The target is a Roadblock/LAMTOR2 domain-containing protein from Ammoniphilus oxalaticus: MVLLDEPIASVAVSRSNGSGDMNLNLLASFKDEATKAMFKEAITSAKKGVSKFAQTMPDYDVMIKYKGGLPIHAIHLWLGEKNERSVLVYMTEDQEAFLTTSKATNQLRKVLLEEERN

The starting design is a 93-residue minibinder: MIDLKKYLKEIREDLKKYLKKKGIEVSAKRVIVMRDDDTLIGFLTFKKKSEAILFKKLVEEKLKNYKIKVRIGEFIFKNKKRYQVIVDAPENQ

The two are predicted to dock like this:
């Protein structure tokens, strides 16, 4: 899955509303380098896969804001179970599904489930 | 409070109708709005610069009574040019 070769300023995450509309109440906005790098690796290591999501709601919406303020990428995330793959779909492009590694799922779960508890 | 998402969806439908009369399908599929502090940030991504320019003009006209900033970002994505229209609006107006 492709991101721009630009520095990331922030990764904002909200719980998906399921209608394709963005939930304005953010779960978190990550600006620390370690968390931004984890999201970048999870996204850029994801590979095209079979789409299974016509009938399911995404778990999260992920917004990538680059340091230049332009552009903004928005991504639907279906968070997999531990040791499974997660699914990513660009919100603003053709609805191709990308499957993360299971390692990326475990890292995403650690970060996102911790935010859910706060 | 400004309903930025509602306005941008309406303007996208207006652009879609206009382009359809010319046999062109509007290339921006979605309106996305996020909050950054006290600012709403709405955006659409177009495959053609002409669509982005027209959308920006329509936003500026329809929202002329609001305090907004409208920008067009040009970038390359998957070896193809993209044109994102970004609208910043203070939430409290």
């Amino acid at each position: 899955m492709v991101l721009l070769d630009e520095p990331i300023a922030s990764v904002a995450v909200s719980r998906s509303n399921g209608s394709g509309d963005m939930n304005l109440n953010l779960l978190a906005s990550f600006k620390d380098e370690a968390t931004k790098a984890m999201f970048k690796e999870a996204i850029t290591s994801a590979k095209k896969g079979v789409s299974k999501f016509a009938q399911t709601m995404p778990d999260y919406d992920v917004m990538i804001k680059y340091k230049g303020g332009l552009p903004i990428h928005a991504i639907h995330l279906w968070l997999g179970e531990k040791n499974e793959r997660s699914v990513l779909v660009y919100m603003t492009e053709d609805q191709e599904a990308f499957l993360t590694t299971s390692k990326a799922t475990n890292q995403l779960r650690k970060v996102l489930l911790e935010e859910e508890r706060n | 409070m400004i309903d930025l998402k509602k306005y941008l969806k309406e303007i996208r439908e207006d652009l879609k109708k206009y382009l359809k009369k010319k046999g062109i399908e509007v290339s921006a599929k979605r309106v996305i709005v996020m909050r950054d502090d006290d600012t709403l940030i709405g955006f659409l991504t177009f495959k053609k610069k002409s669509e982005a320019i027209l959308f920006k003009k329509l936003v500026e006209e329809k929202l002329k009574n609001y305090k907004i900033k409208v920008r067009i970002g040009e970038f390359i994505f998957k070896n193809k040019k993209r044109y994102q229209v970004i609208v910043d609006a203070p939430e409290n107006q």

The site spans several of the target's strands and the loops around them. It includes nonpolar residues such as Met63, Leu70, Pro71, Ile72 and Met91, along with charged ones such as Asp21, Lys65 and Glu93. The binder meets it mainly with a four-stranded sheet, plus nearby loops and its first helix.

All structures and changes in binding here come from computation, and none has been measured in the lab. Each design is compared with the working design, the best so far, which begins as the starting sequence. Replaced residues always belong to the binder, and the residues they touch to the target.

## Lysine at 43

The first design puts lysine in place of Phe43, which sits on the binder's second strand and rests against the target's Ile72. Predicted binding is weaker. The binder no longer has a reliable placement, plausibly because a charged side chain is a poor partner for nonpolar isoleucine.

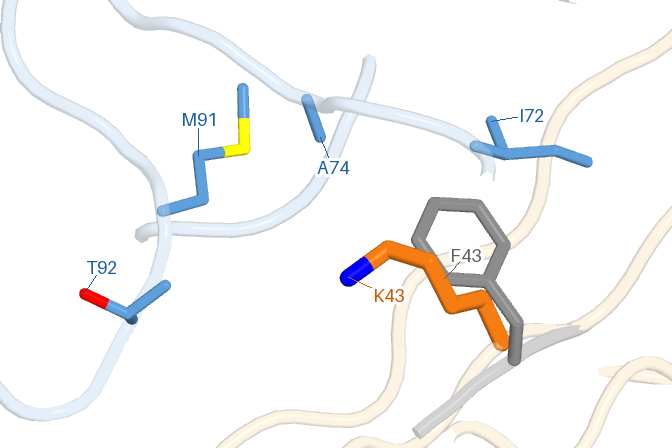
Lysine in place of Phe43 near the target's Ile72, Ala74 and Met91, with the old side chain gray, the new one orange and target residues blue. Dashes in these pictures mark polar contacts in a single prediction; the text goes by what most predictions agree on, which may be fewer bonds.

## Lysine at 77, histidine at 82

Lysine goes in place of Phe77, on the third strand, and histidine in place of Arg82, on the fourth. The phenylalanine lies against the target's Val2, His73, Tyr90 and Glu93, while the arginine forms a salt bridge with Glu93.

The pair is computed to be unfavorable, and the arrangement of the complex becomes uncertain. Losing either the ring or the salt bridge could be responsible.

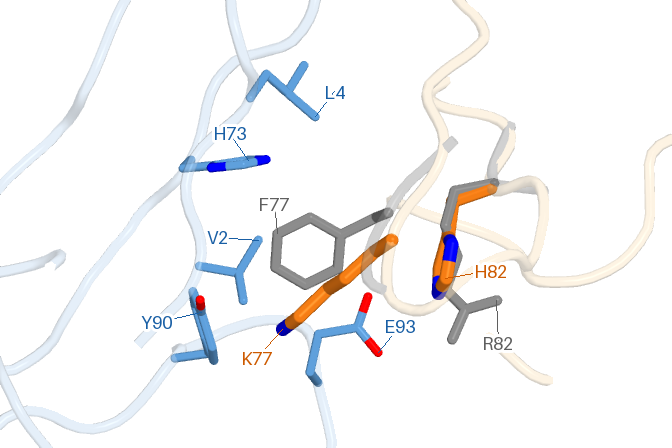
Lysine in place of Phe77 and histidine in place of Arg82, laid onto the earlier pose near the target's His73, Tyr90 and Glu93.

## Serine at 36

Here serine is tried in place of Asp36, a first-strand residue that forms a salt bridge with the target's Lys65. This is predicted to diminish binding. No dependable pose emerges, which suggests that the charge pair helps position the binder. Serine is short and neutral and cannot reproduce it.

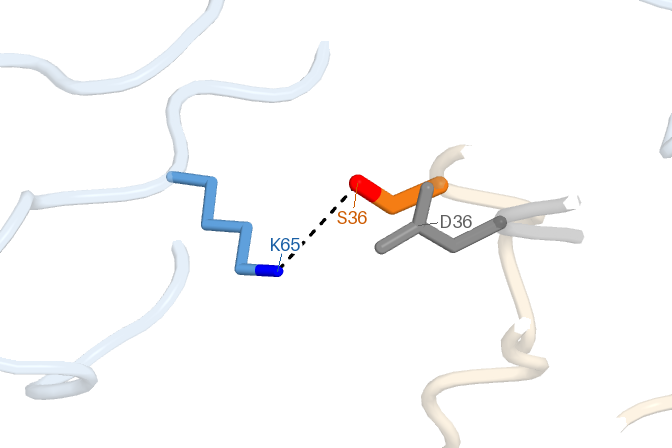
Serine in place of Asp36, beside the target's Lys65.

## Asparagine at 9

Lys9, on the first helix, makes a salt bridge with the target's Asp21. Asparagine in place of Lys9 is predicted to be neutral. The asparagine finds no consistent partner, and the binder's Arg30 loses its hydrogen bond to the target's His76. Neither interaction seems essential, but with no gain the working design stays as it is.

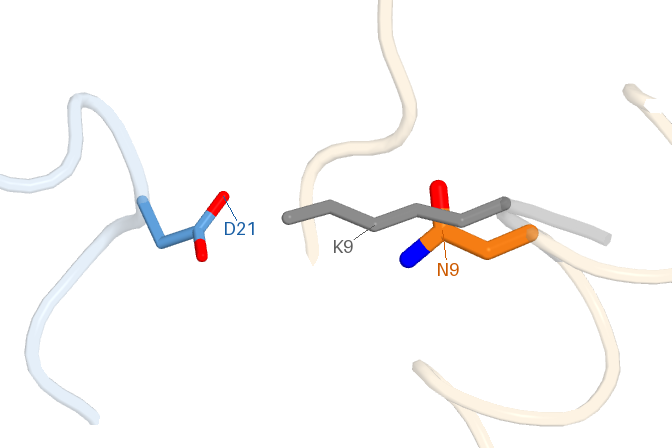
Asparagine in place of Lys9, with the target's Asp21.

## Methionine at 36, tryptophan at 77

This design has methionine in place of Asp36, the partner of the target's Lys65, and tryptophan in place of Phe77, the ring beside its His73 and Tyr90. Together they are predicted to be deleterious, leaving the binder's position in doubt. As with serine, the lost charge at 36 may be explanation enough, so tryptophan cannot be judged separately.

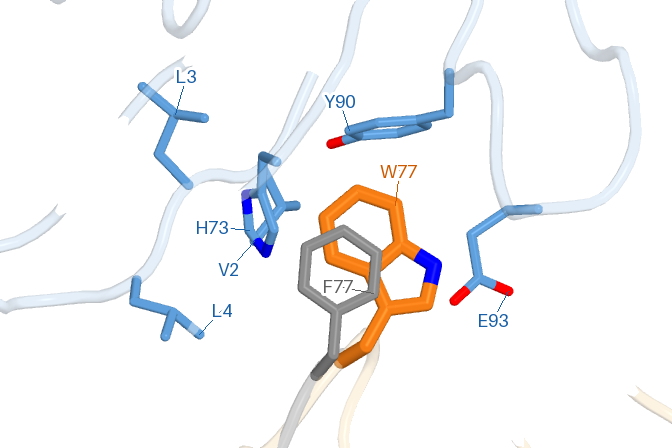
Tryptophan in place of Phe77, laid onto the earlier pose near the target's Val2, His73 and Tyr90.

## Leucine at 86

Next comes leucine in place of Ile86, which touches the target's Leu70 from the fourth strand. Predicted binding is much stronger, and this becomes the working design.

Leucine keeps Leu70 and also reaches the target's Ile72, although the binder's Val33 slips away from the target's Leu24. Leucine branches one carbon farther from the backbone than isoleucine does, which may let the same atoms fit this nonpolar patch better.

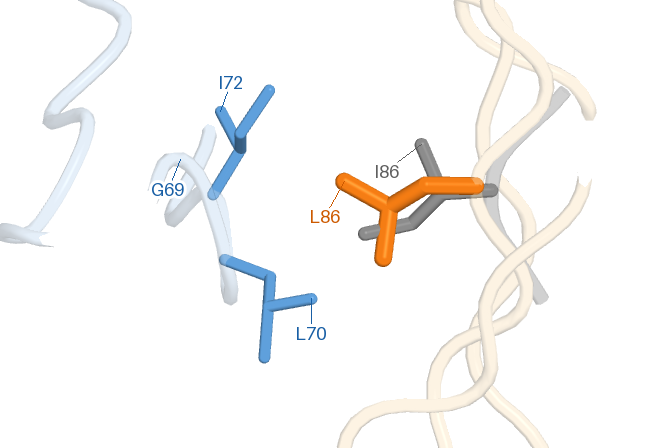
Leucine in place of Ile86, with the target's Gly69, Leu70 and Ile72.

## Glutamate at 71, tyrosine at 77

Both replacements fall on the third strand: glutamate in place of Arg71 and tyrosine in place of Phe77. In the working design, the arginine lies along the target's Leu70 and hydrogen-bonds to its Gly68 backbone, while the phenylalanine touches Tyr90 and Glu93.

The combination is predicted to diminish binding. Tyrosine keeps the ring's contacts, whereas glutamate only grazes Leu70. That casts suspicion on position 71, though this design cannot separate the two.

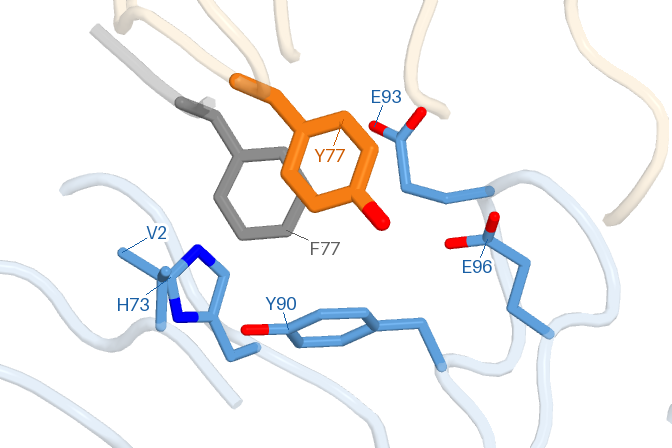
Tyrosine in place of Phe77, near the target's His73, Tyr90 and Glu93.

## Arginine at 84

Gln84, on the fourth strand, sits against the target's Pro71 and hydrogen-bonds to the backbone of its Ile72. With arginine in place of Gln84, predicted binding is far weaker. The complex has no well-defined arrangement. A backbone hydrogen bond demands the right distance and angle, and the longer, charged arginine probably cannot fit where the amide does.

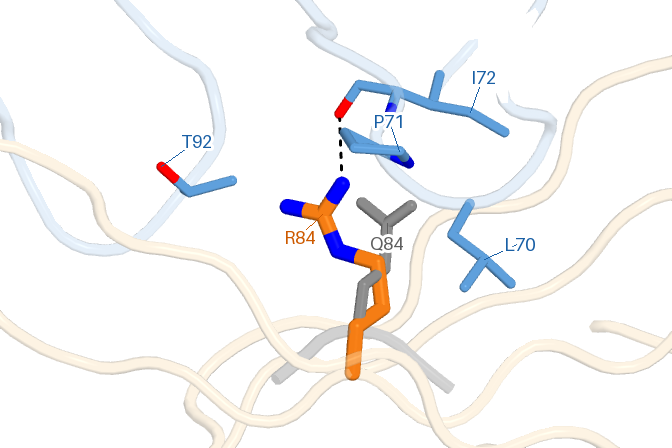
Arginine in place of Gln84, by the target's Leu70, Pro71 and Ile72.

## Leucine at 30

This design tries leucine in place of Arg30, a loop residue that leans on the target's Met91 and hydrogen-bonds to that residue's backbone and to His76. Predicted binding is essentially unchanged, and the arginine stays. Leucine settles against Gly20 and Met91, so nonpolar contact may make up for the missing hydrogen bonds.

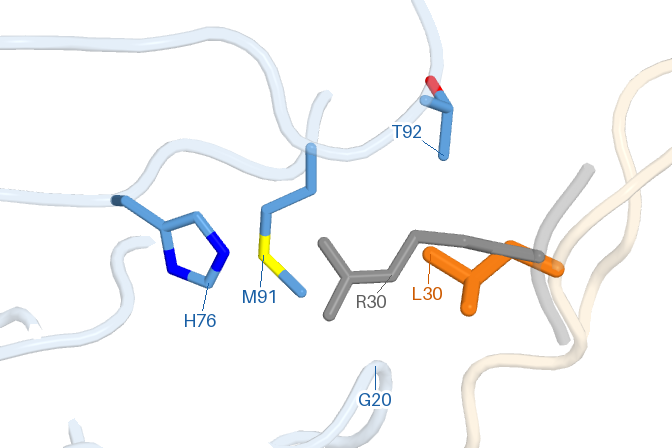
Leucine in place of Arg30, among the target's Gly20, His76 and Met91.

## Asparagine at 71

Asparagine now goes in place of Arg71, which contacts the target's Leu70 and Gly68 backbone. The replacement is computed to be unfavorable. Asparagine hardly reaches Leu70 and makes no bond to Gly68. It can donate hydrogen bonds, but is probably too short to do so here.

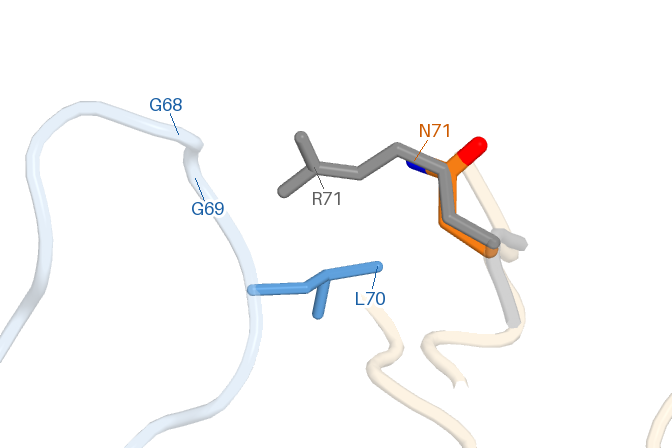
Asparagine in place of Arg71, opposite the target's Gly68, Gly69 and Leu70.

## Alanine at 71

Alanine in place of Arg71 trims the side chain that meets the target's Gly68 and Leu70 down to a methyl group. Predicted binding is weaker, with little contact left at Leu70. Arginine seems to serve twice over, its long stem lying on the leucine while its tip bonds to the loop backbone.

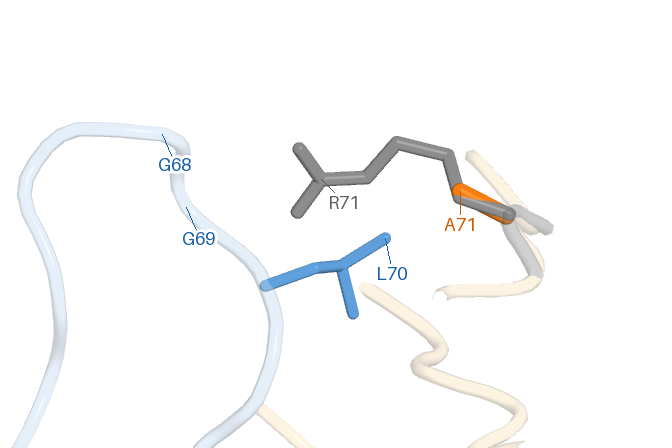
Alanine in place of Arg71, opposite the target's Gly68, Gly69 and Leu70.

## Glutamine at 35 and 75

Glutamine goes in place of both Arg35 and Phe75. The arginine, on the first strand, touches the target's Leu24 and hydrogen-bonds to its backbone. The phenylalanine, on the third, covers Leu4 and Pro71.

The pair is predicted to be strongly deleterious. Gln35 merely brushes Leu24 and Leu26, while Gln75 keeps Pro71 and bonds to the Ile72 backbone but loses Leu4. The binder's Met34 also loses the target's Ile72. The new hydrogen bond apparently cannot offset these losses, but neither replacement can be singled out.

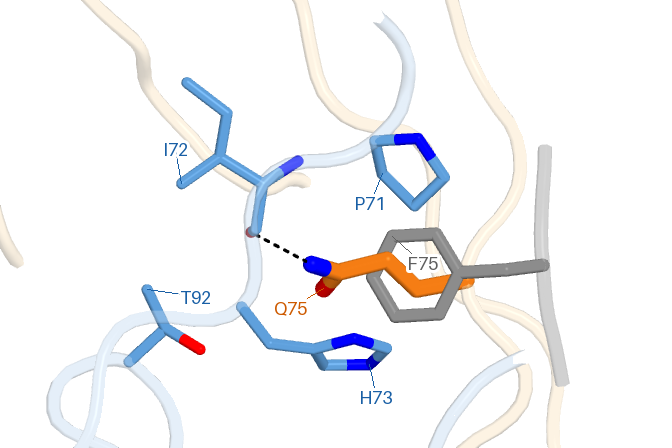
Glutamine in place of Phe75 near the target's Pro71, Ile72 and His73, with the old binder laid onto the new pose.

## Tyrosine at 34, glycine at 86

Here tyrosine is put in place of Met34, a first-strand residue touching the target's Met22, Met63 and Ile72, and glycine in place of Leu86, which touches Leu70 and Ile72. The net effect is predicted to be neutral, and neither is kept.

Glycine all but abandons Leu70, while tyrosine spreads across Ala12, Met22, Leu26 and Met63. Nearby polar contacts rearrange too. A gain at 34 may be balancing a loss at 86, though that would take separate designs to establish.

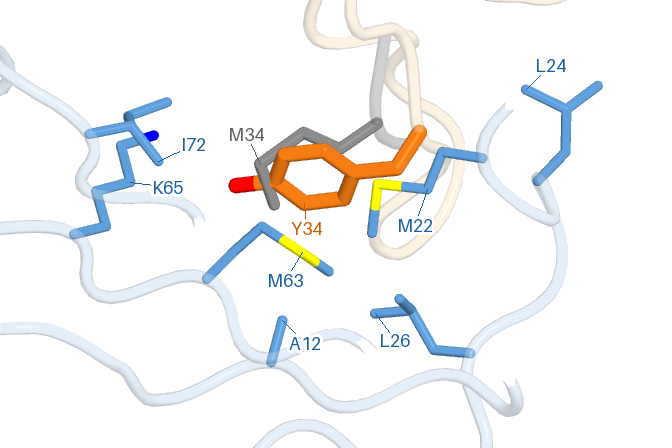
Tyrosine in place of Met34, among the target's Ala12, Met22, Leu26 and Met63.

## Phenylalanine at 78

Lys78 lies in the loop after the third strand and forms a salt bridge with the target's Glu96. Phenylalanine in place of Lys78 is predicted to boost binding, and it joins Leu86 in the working design.

The ring rests on the target's Val2 and Tyr90, and the binder's Val33 regains the target's Leu24. Covering nonpolar surface is likely worth more here than a charge pair that competes with water.

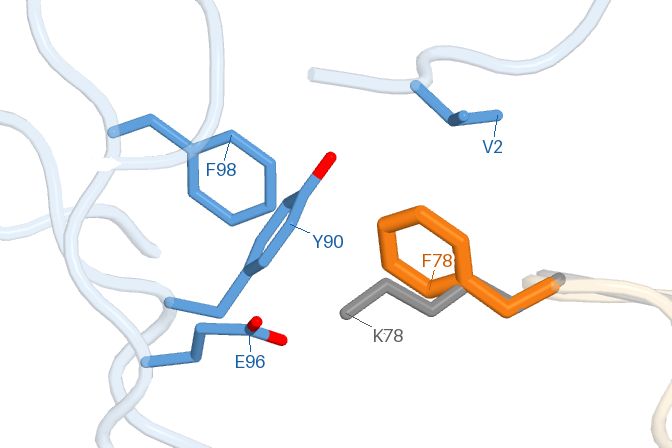
Phenylalanine in place of Lys78, near the target's Val2, Tyr90 and Glu96.

## Asparagine at 43

This design has asparagine in place of Phe43, which now touches both Ile72 and Ala74 of the target. It is computed to be highly unfavorable. Asparagine scarcely meets Ile72, and a small polar amide presumably leaves this hydrophobic spot poorly filled.

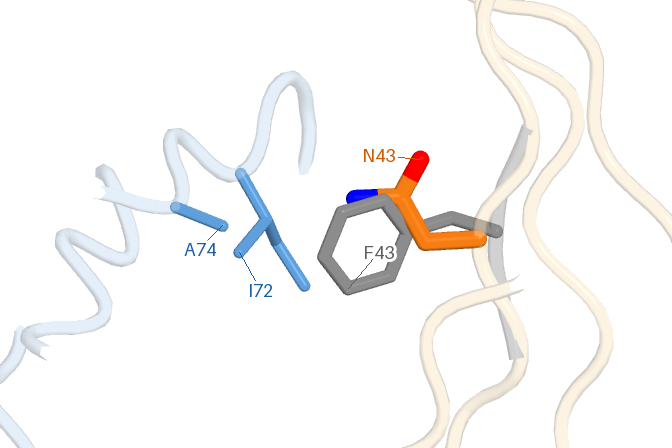
Asparagine in place of Phe43, facing the target's Ile72 and Ala74.

## Valine at 32

Valine in place of Ile32 removes one carbon from a first-strand side chain touching the target's Met22 and Met91. Predicted binding stays about the same, so isoleucine remains. Valine keeps Met22 and trades Met91 for Ala74, suggesting that either branched nonpolar residue will serve.

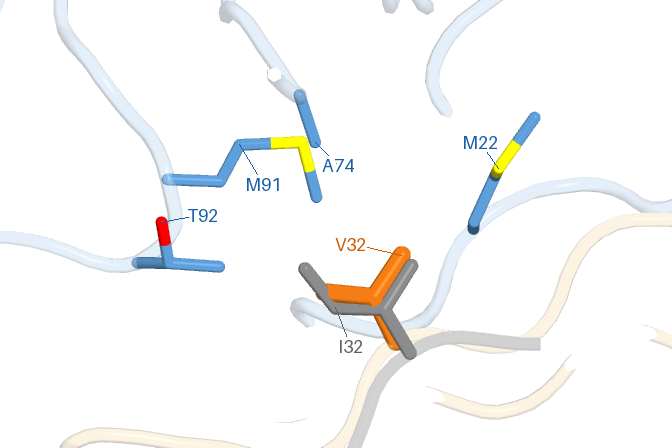
Valine in place of Ile32, with the target's Met22, Ala74 and Met91.

## Leucine at 43

With leucine in place of Phe43, the side chain facing the target's Ile72 and Ala74 is smaller but still nonpolar. Predicted binding is weaker. Leucine holds on to Ile72 but misses Ala74. Taken with lysine and asparagine, this suggests that the position needs the ring's breadth as well as its hydrophobicity.

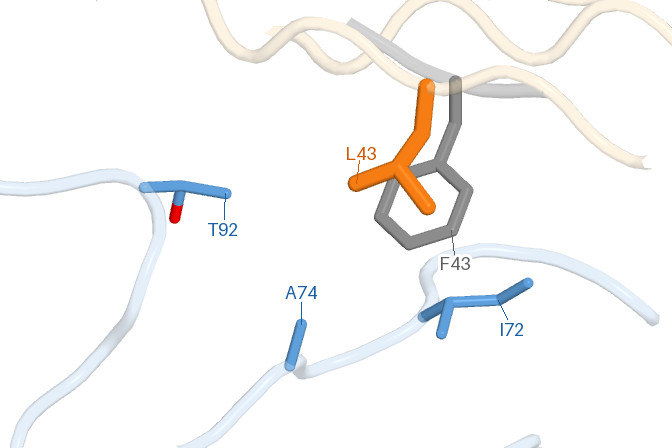
Leucine in place of Phe43, facing the target's Ile72 and Ala74.

## Glutamate at 71

Glutamate in place of Arg71 is now tried alone, in a working design whose arginine rests on the target's Leu70. It is predicted to be deleterious. Glutamate makes only glancing contact with Leu70, as asparagine and alanine do, so lost reach is a simpler explanation than reversed charge. It could also account for the earlier result with Tyr77.

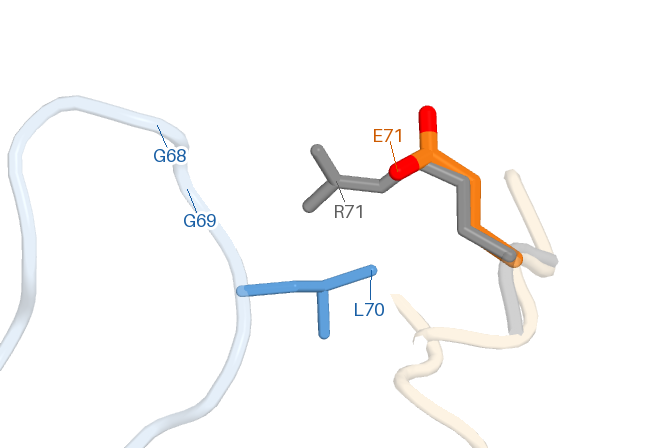
Glutamate in place of Arg71, opposite the target's Gly68, Gly69 and Leu70.

## Alanine at 5, leucine at 72

Alanine goes in place of Lys5, a first-helix residue salt-bridged to the target's Asp21. Leucine goes in place of the binder's own Ile72, which only skims the target's Leu70 from the third strand. The pair is predicted to be beneficial, and both enter the working design.

Neither new side chain makes much contact with the target, so direct contacts do not explain the gain. Elsewhere, the binder's Lys29 pairs with the target's Asp94, and Arg30 moves from the target's Met91 toward Ser19 and the Gly18 backbone. A small shift in how the binder sits may be responsible, but neither replacement can take the credit alone.

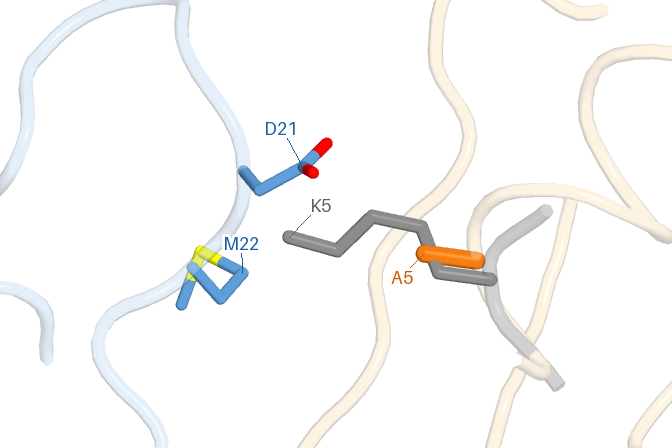
Alanine in place of Lys5, near the target's Asp21 and Met22.

## What this target wants

The best design overall carries Ala5, Leu72, Phe78 and Leu86. Its predicted binding is far stronger than that of the starting design, and its interface is modelled with confidence.

Its sequence is: MIDLAKYLKEIREDLKKYLKKKGIEVSAKRVIVMRDDDTLIGFLTFKKKSEAILFKKLVEEKLKNYKIKVRLGEFIFFNKKRYQVLVDAPENQ

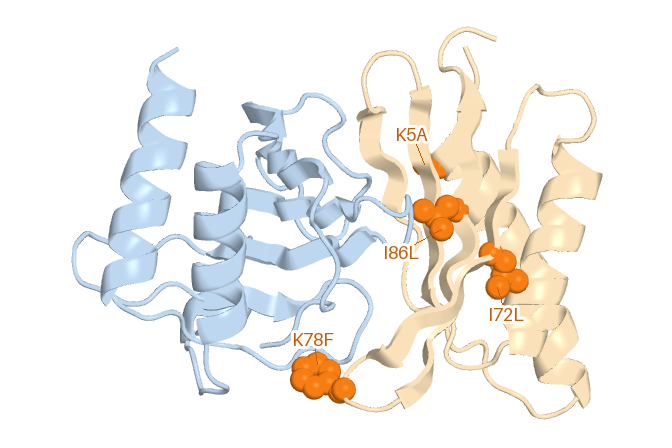
The whole final complex, with the target pale blue, the binder pale orange and side chains that differ from the start as orange spheres.

The predictions favor well-fitted nonpolar side chains over the target's Leu70, Ile72 and Ala74, with phenylalanine at binder position 43 and leucine rather than isoleucine at 86. They also favor an aromatic ring at 78, against the target's Val2 and Tyr90.

Among polar residues, they favor aspartate at 36 to meet the target's Lys65, glutamine at 84 to bond with its Ile72 backbone, and a long arginine at 71 to reach the loop around its Leu70. The binder's Arg35, Phe75, Phe77 and Arg82 also look worth keeping, though they were changed only in pairs. Positions 9, 30 and 32 tolerate the replacements tried, and the helix's salt bridges to the target's Asp21 appear individually dispensable.

The changes to avoid, by these predictions, are a smaller or polar residue at 43, a shorter one at 71, loss of the charge at 36, and arginine at 84.